Interviewer: The target is a PadR family transcriptional regulator: MEDLERQLKRGTLEMILLHMLAEEPRYGYELVSQLDERTGGAFSMKEGTLYPVLYRLEDRGLIEAEWSQPQRGVPRKYYRRTDAGTRHLEELRAQWSAFVDSVERLLASSGPARASDRSD

The starting binder is a nanobody, numbered sequentially along its chain, as is the target: QVQLQESGGGLVQPGGSLRLSCAASGFTFRISAMRWYRQAPGEEREFVAFISDDGKFINYADSVKGRFTISRDNGKNTLYLQMNSLKPEDTAVYFCVADFPDGGVSWGQGTQVTVSS

Designer: Every structure and binding effect we discuss is computed rather than measured.

Interviewer: If we swap in I31M, A33P and F57V, does the binder hold on any differently?

Designer: Yes, it is predicted to lose hold. In the starting CDR1, I31 rests on target Y51 and Y55, and A33 on target W67, while F57 in CDR2 grazes target Q69. The candidate has no reliable pose, so its contacts are unknown.

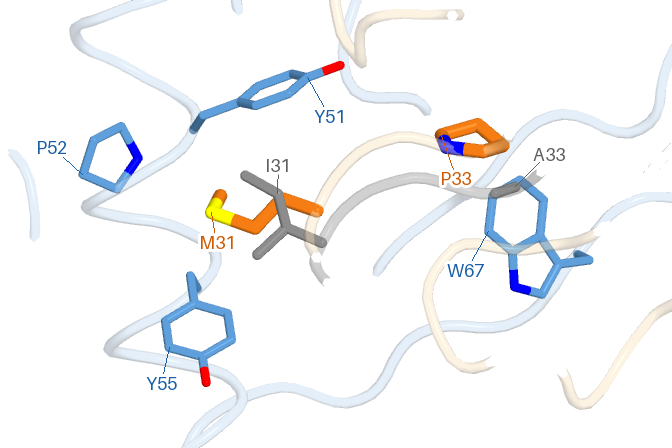
I31M and A33P by target Y51, Y55 and W67, with old side chains gray, new ones orange and target residues blue. These views use one predicted model apiece and draw its polar contacts as dashes; a bond that most other predictions lack is treated as absent in the text.

Interviewer: Would A33P with P101M improve on the running best?

Designer: No, it is a predicted setback. The CDR3 proline being replaced lies against target Y51, K77 and Y79. Adding one proline and removing another could reshape both loops, but the new arrangement is uncertain.

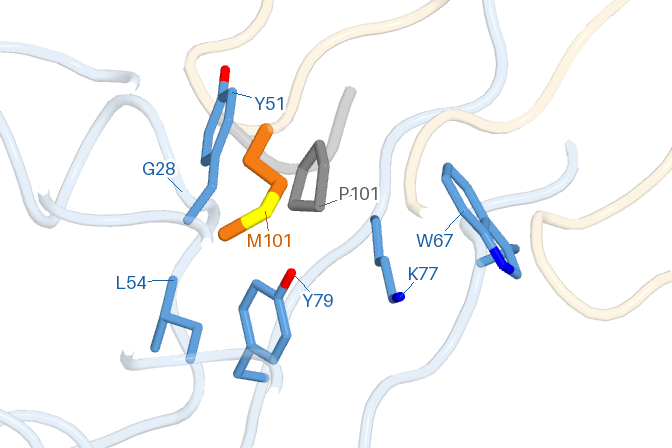
P101M among target Y51, W67, K77 and Y79.

Interviewer: True or false: R30V, I31H and D99M together would outperform the running best.

Designer: False, they are expected to underperform. Binder R30 hydrogen-bonds to target Y55, which binder I31 also touches, and binder D99 meets target W67 and P75. Valine's side chain cannot hydrogen-bond, though without a dependable pose I cannot single it out.

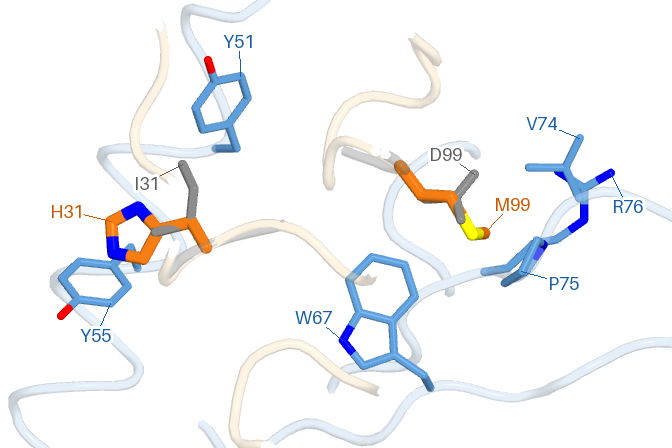
I31H and D99M overlaid on the earlier pose, near target Y51, Y55, W67 and P75.

Interviewer: Is the candidate with P101M and G104A a stronger binder?

Designer: No, weaker in the prediction. It replaces the proline beside target Y51 and Y79, along with a CDR3 glycine that has no steady contact. Where the new side chains settle is unclear.

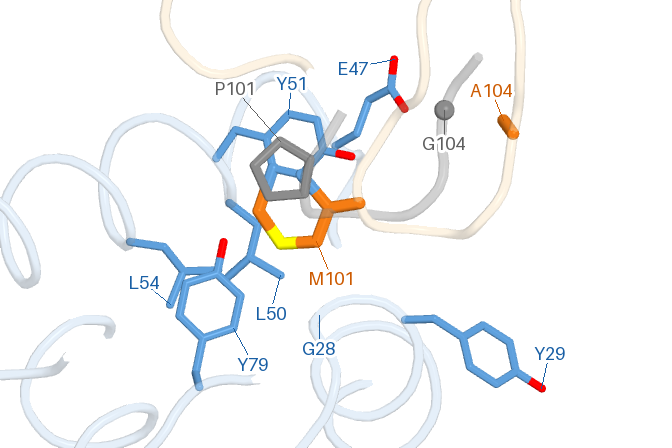
P101M and G104A near target E47, Y51 and Y79.

Interviewer: Which better describes D99V with P101N, stronger or weaker?

Designer: Weaker, as modelled. CDR3 trades an acid for a branched hydrophobe beside target W67 and P75, and a rigid ring for an amide beside target Y51. No trustworthy pose shows which matters.

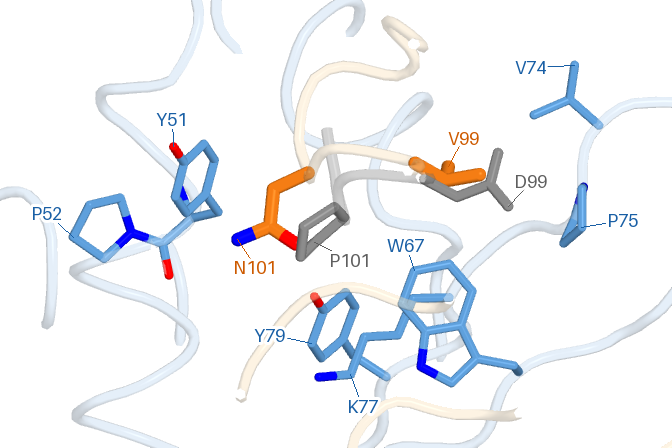
P101N and D99V overlaid on the earlier pose, near target Y51, W67, P75 and Y79.

Interviewer: Do I31M, S32L and S52N change the binder's hold?

Designer: Yes, it is predicted to hold better, and this becomes the running best. Binder M31 still lies on target Y51 and Y55. Both serines only brushed target W67; now L32 in CDR1 meets target Y51, and N52 in CDR2 leans on the tryptophan.

The pose shifts, bringing binder F57 onto target W67 and P75, and binder R35 onto target V74. Binder D99 and V105 leave target P75 and V74, respectively. Fuller coverage of the aromatic rings may explain the gain, which belongs to the edits as a group.

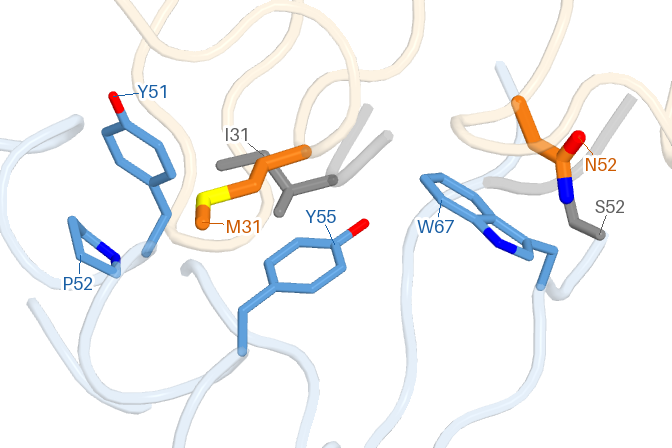
I31M and S52N beside target Y51, Y55 and W67.

Interviewer: Would adding F27W, R35Y and F50M be an improvement?

Designer: No, a large predicted setback, with no credible pose. Binder F27 has no stable contact, but binder R35 touches target V74, and F50 in CDR2 covers target W67 and P75. Losing that flat ring could be part of the cost.

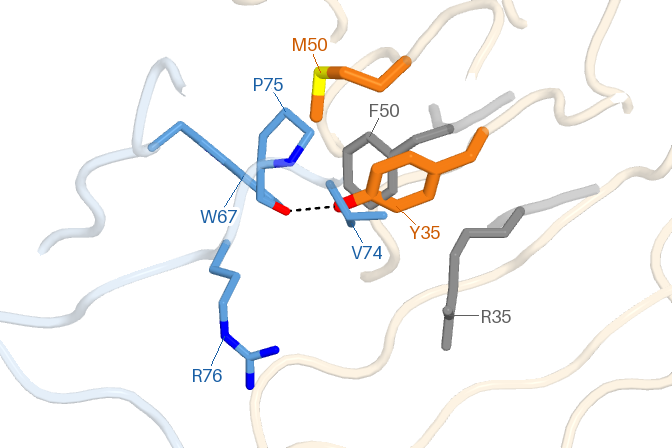
F50M and R35Y near target W67, V74 and P75.

Interviewer: True or false: D53V, F100I and G104L would beat the running best.

Designer: False, they are expected to fall far short. Binder D53 forms a salt bridge with target K77, which valine cannot do. In CDR3, F100 sits against target G48 and Y51, and G104 skims target E47 and G48. The replacements cannot be placed reliably.

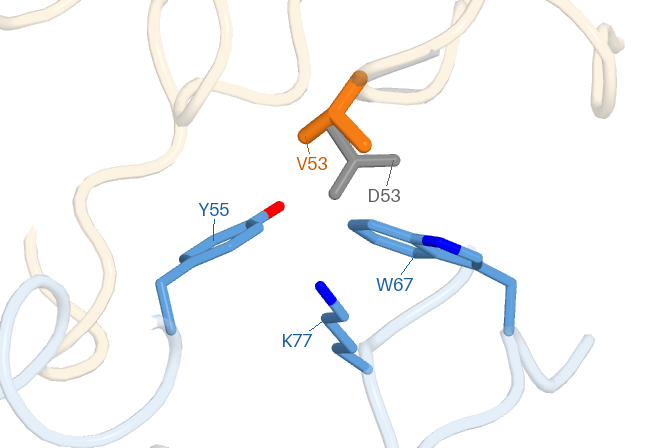
D53V overlaid on the earlier pose, beside target Y55, W67 and K77.

Interviewer: Do D99N and D102Q make a stronger binder?

Designer: No, a much weaker one by prediction. Binder D99 now pairs with target R76, while binder D102 hydrogen-bonds to the target backbone from G48 through Y51. Aspartate suits such a helix start, so neutralizing these acids plausibly hurts, although the new pose is unresolved.

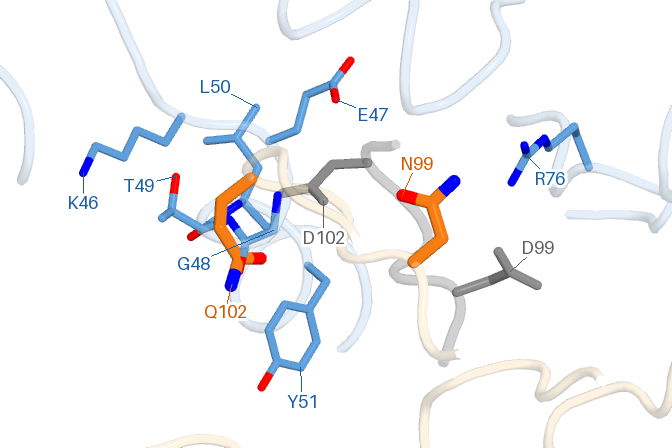
D102Q and D99N overlaid on the earlier pose, near target G48 through Y51 and R76.

Interviewer: And A33P alone, stronger or weaker?

Designer: Far weaker, as computed. The alanine touches target W67, and with proline no convincing pose emerges. Proline restricts the backbone, perhaps in a way this version of the binder cannot accommodate.

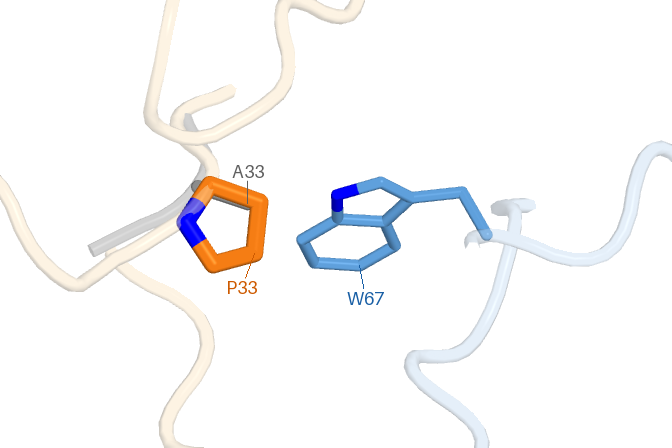
A33P beside target W67.

Interviewer: If we swap in D99L, does the hold change?

Designer: Yes, the predicted hold loosens. Leucine cannot keep the salt bridge to target R76. That is a likely cost, though its own contacts are uncertain.

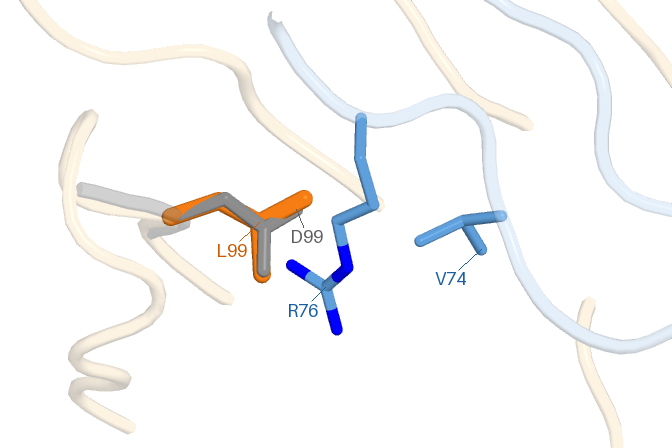
D99L overlaid on the earlier pose, near target V74 and R76.

Interviewer: Would R35M with P101M improve our hit?

Designer: Yes, it is a predicted improvement, and both edits carry forward. Binder M35 keeps the contact with target V74, offering an uncharged partner to a hydrophobic residue. Binder position 101 moves from target Y51 and Y79 to W67 and K77. Binder N59 also gains target P75, while binder D102 loses target Y51. P101M was in earlier losing candidates, so its company may matter, or R35M may supply the gain.

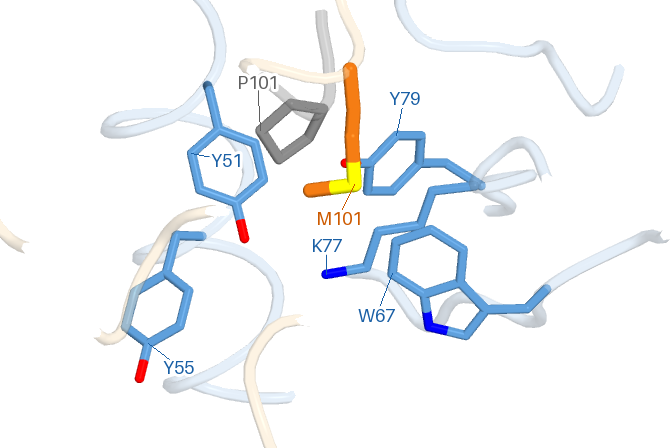
P101M among target Y51, W67, K77 and Y79.

Interviewer: True or false: A33P on this running best would outperform it.

Designer: True, by a wide predicted margin, and it is kept. Proline touches target W67 as alanine did, so the contact changes lie elsewhere. The backbone of binder T28 gains a hydrogen bond to target Y51, and binder M101 bonds backbone to backbone with target Y29. Binder D102 gives up target V32 and its bond to target L50.

The same edit was very harmful before R35M and P101M. I infer that proline's rigidity helps only when the surrounding loops can fit it.

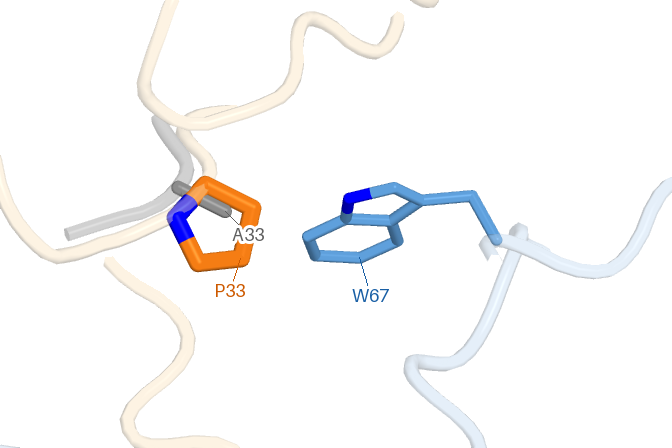
A33P beside target W67.

Interviewer: Is the G104A candidate stronger?

Designer: No, it is modelled as equivalent, so glycine stays. Alanine's methyl turns a glancing touch on target E47 into packing, without evident benefit.

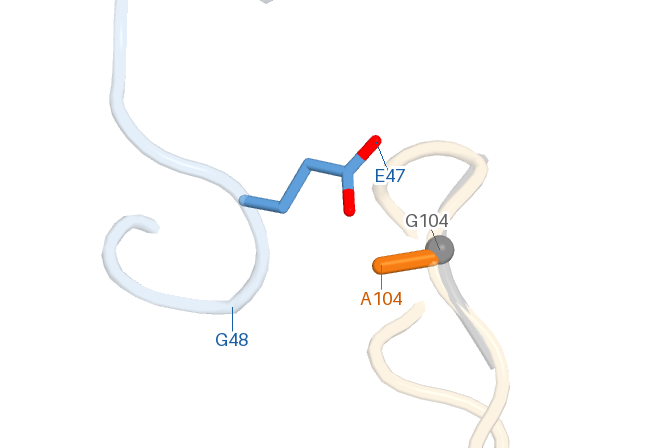
G104A near target E47 and G48.

Interviewer: Which describes F100A, D102L and G104E together, stronger or weaker?

Designer: Much weaker, the prediction says. CDR3 loses the ring against target G48 and Y51 and the aspartate bonded to that glycine's backbone, and it gains an acid near target E47. Any of these could hurt, and the pose is too uncertain to separate them.

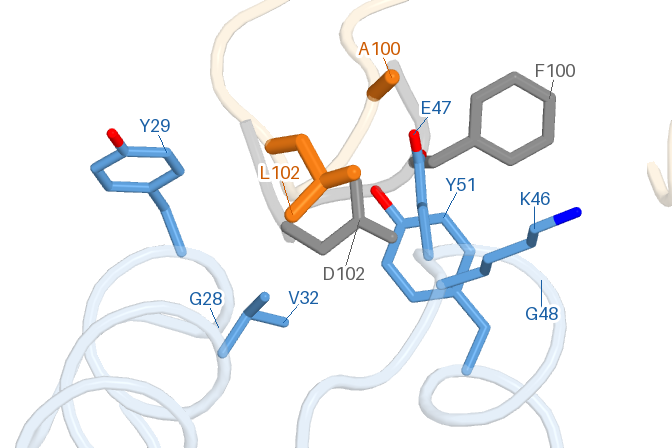
D102L and F100A near target E47, G48 and Y51.

Interviewer: With F50L and F100W, does the binder hold on differently?

Designer: Yes, its expected hold drops sharply, with no settled pose. Binder F50 lies on target W67 and P75, and binder F100 on target G48 and Y51. Leucine may cover too little, or tryptophan may be too bulky.

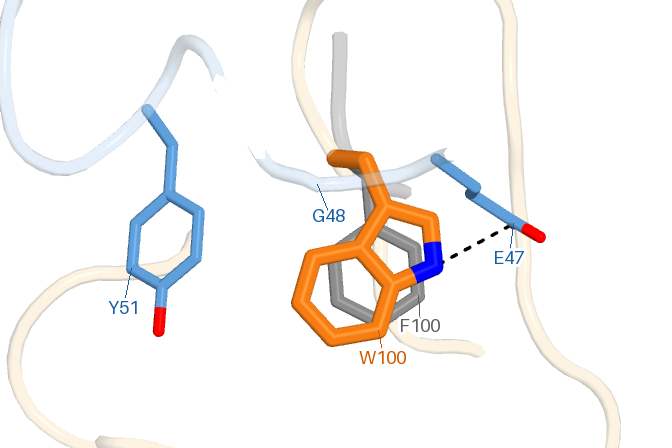
F100W beside target E47, G48 and Y51.

Interviewer: Would switching to T28I and L32W be an improvement?

Designer: No, a major computed setback. Binder T28 touches and hydrogen-bonds to target Y51, whereas isoleucine makes no lasting contact. Binder W32 keeps target Y51 and adds P52, but binder F100 leaves target G48 and Y51, and framework F47 leaves target V74. New contacts from binder D99 to target R76 and binder M101 to target Y51 apparently cannot compensate. The larger ring may crowd its neighbors.

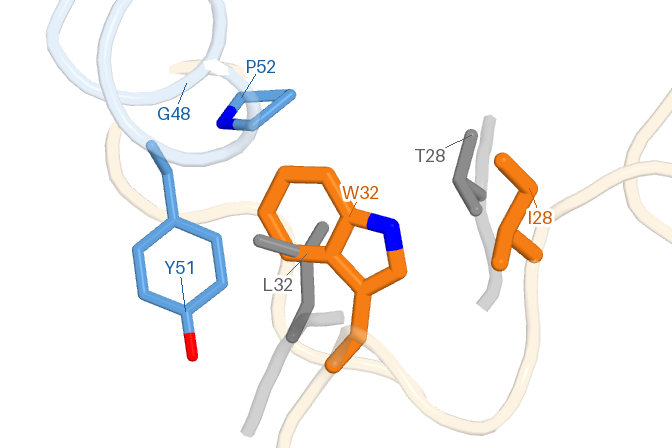
L32W and T28I near target G48, Y51 and P52.

Interviewer: True or false: T28Q with D53N would outperform the running best.

Designer: False, it is predicted to do far worse. Binder Q28 preserves threonine's packing and backbone bond to target Y51. Binder N53, however, loses the salt bridge to target K77 and only grazes that lysine and target Y55. The missing charge is the likelier cause, though the edits come together.

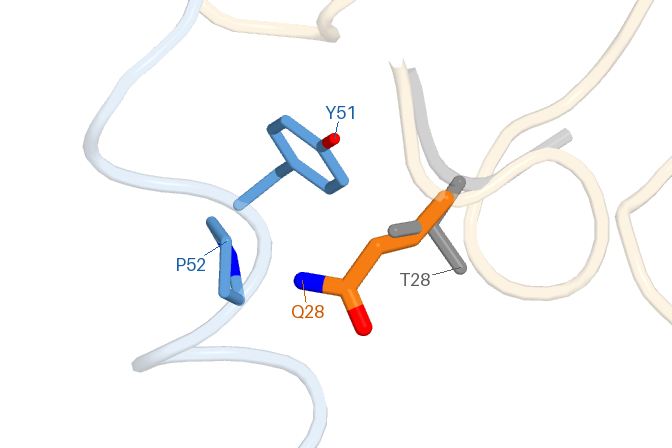
T28Q beside target Y51 and P52.

Interviewer: Which design is best overall?

Designer: The one carrying I31M, S32L, A33P, R35M, S52N and P101M. It is predicted to bind far better than the start, with moderate confidence in its interface. Its sequence is: QVQLQESGGGLVQPGGSLRLSCAASGFTFRMLPMMWYRQAPGEEREFVAFINDDGKFINYADSVKGRFTISRDNGKNTLYLQMNSLKPEDTAVYFCVADFMDGGVSWGQGTQVTVSS

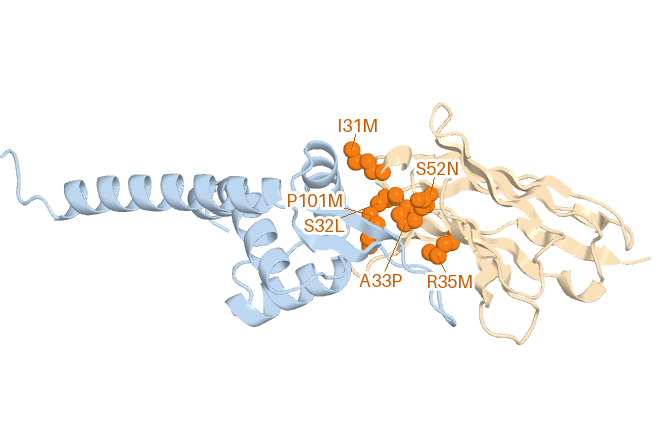
The final complex, with the target pale blue, the binder pale orange and side chains that differ from the start as orange spheres.

Interviewer: What does this target want from a binder?

Designer: The predictions favor close packing around target Y51 and W67. Binder T28, the hydrophobic M31 and L32, and the aromatic F100 surround the tyrosine. Binder P33, F50, N52, F57 and M101 cover the tryptophan, with the phenylalanines also reaching target P75. Binder M35 and F47 give target V74 nonpolar partners.

They also favor polar anchors: aspartate at binder 53 for target K77, aspartate at binder 102 for the backbone of target G48, and backbone bonds from binder 28 and 101 to target Y51 and Y29.

They disfavor candidates that remove those acids, replace binder F50 or F100, or put tryptophan at binder 32, although that evidence comes from combined edits. Binder D99 is best kept too, since every candidate replacing it fares worse. Proline at binder 33 is favored only once M35 and M101 are in place.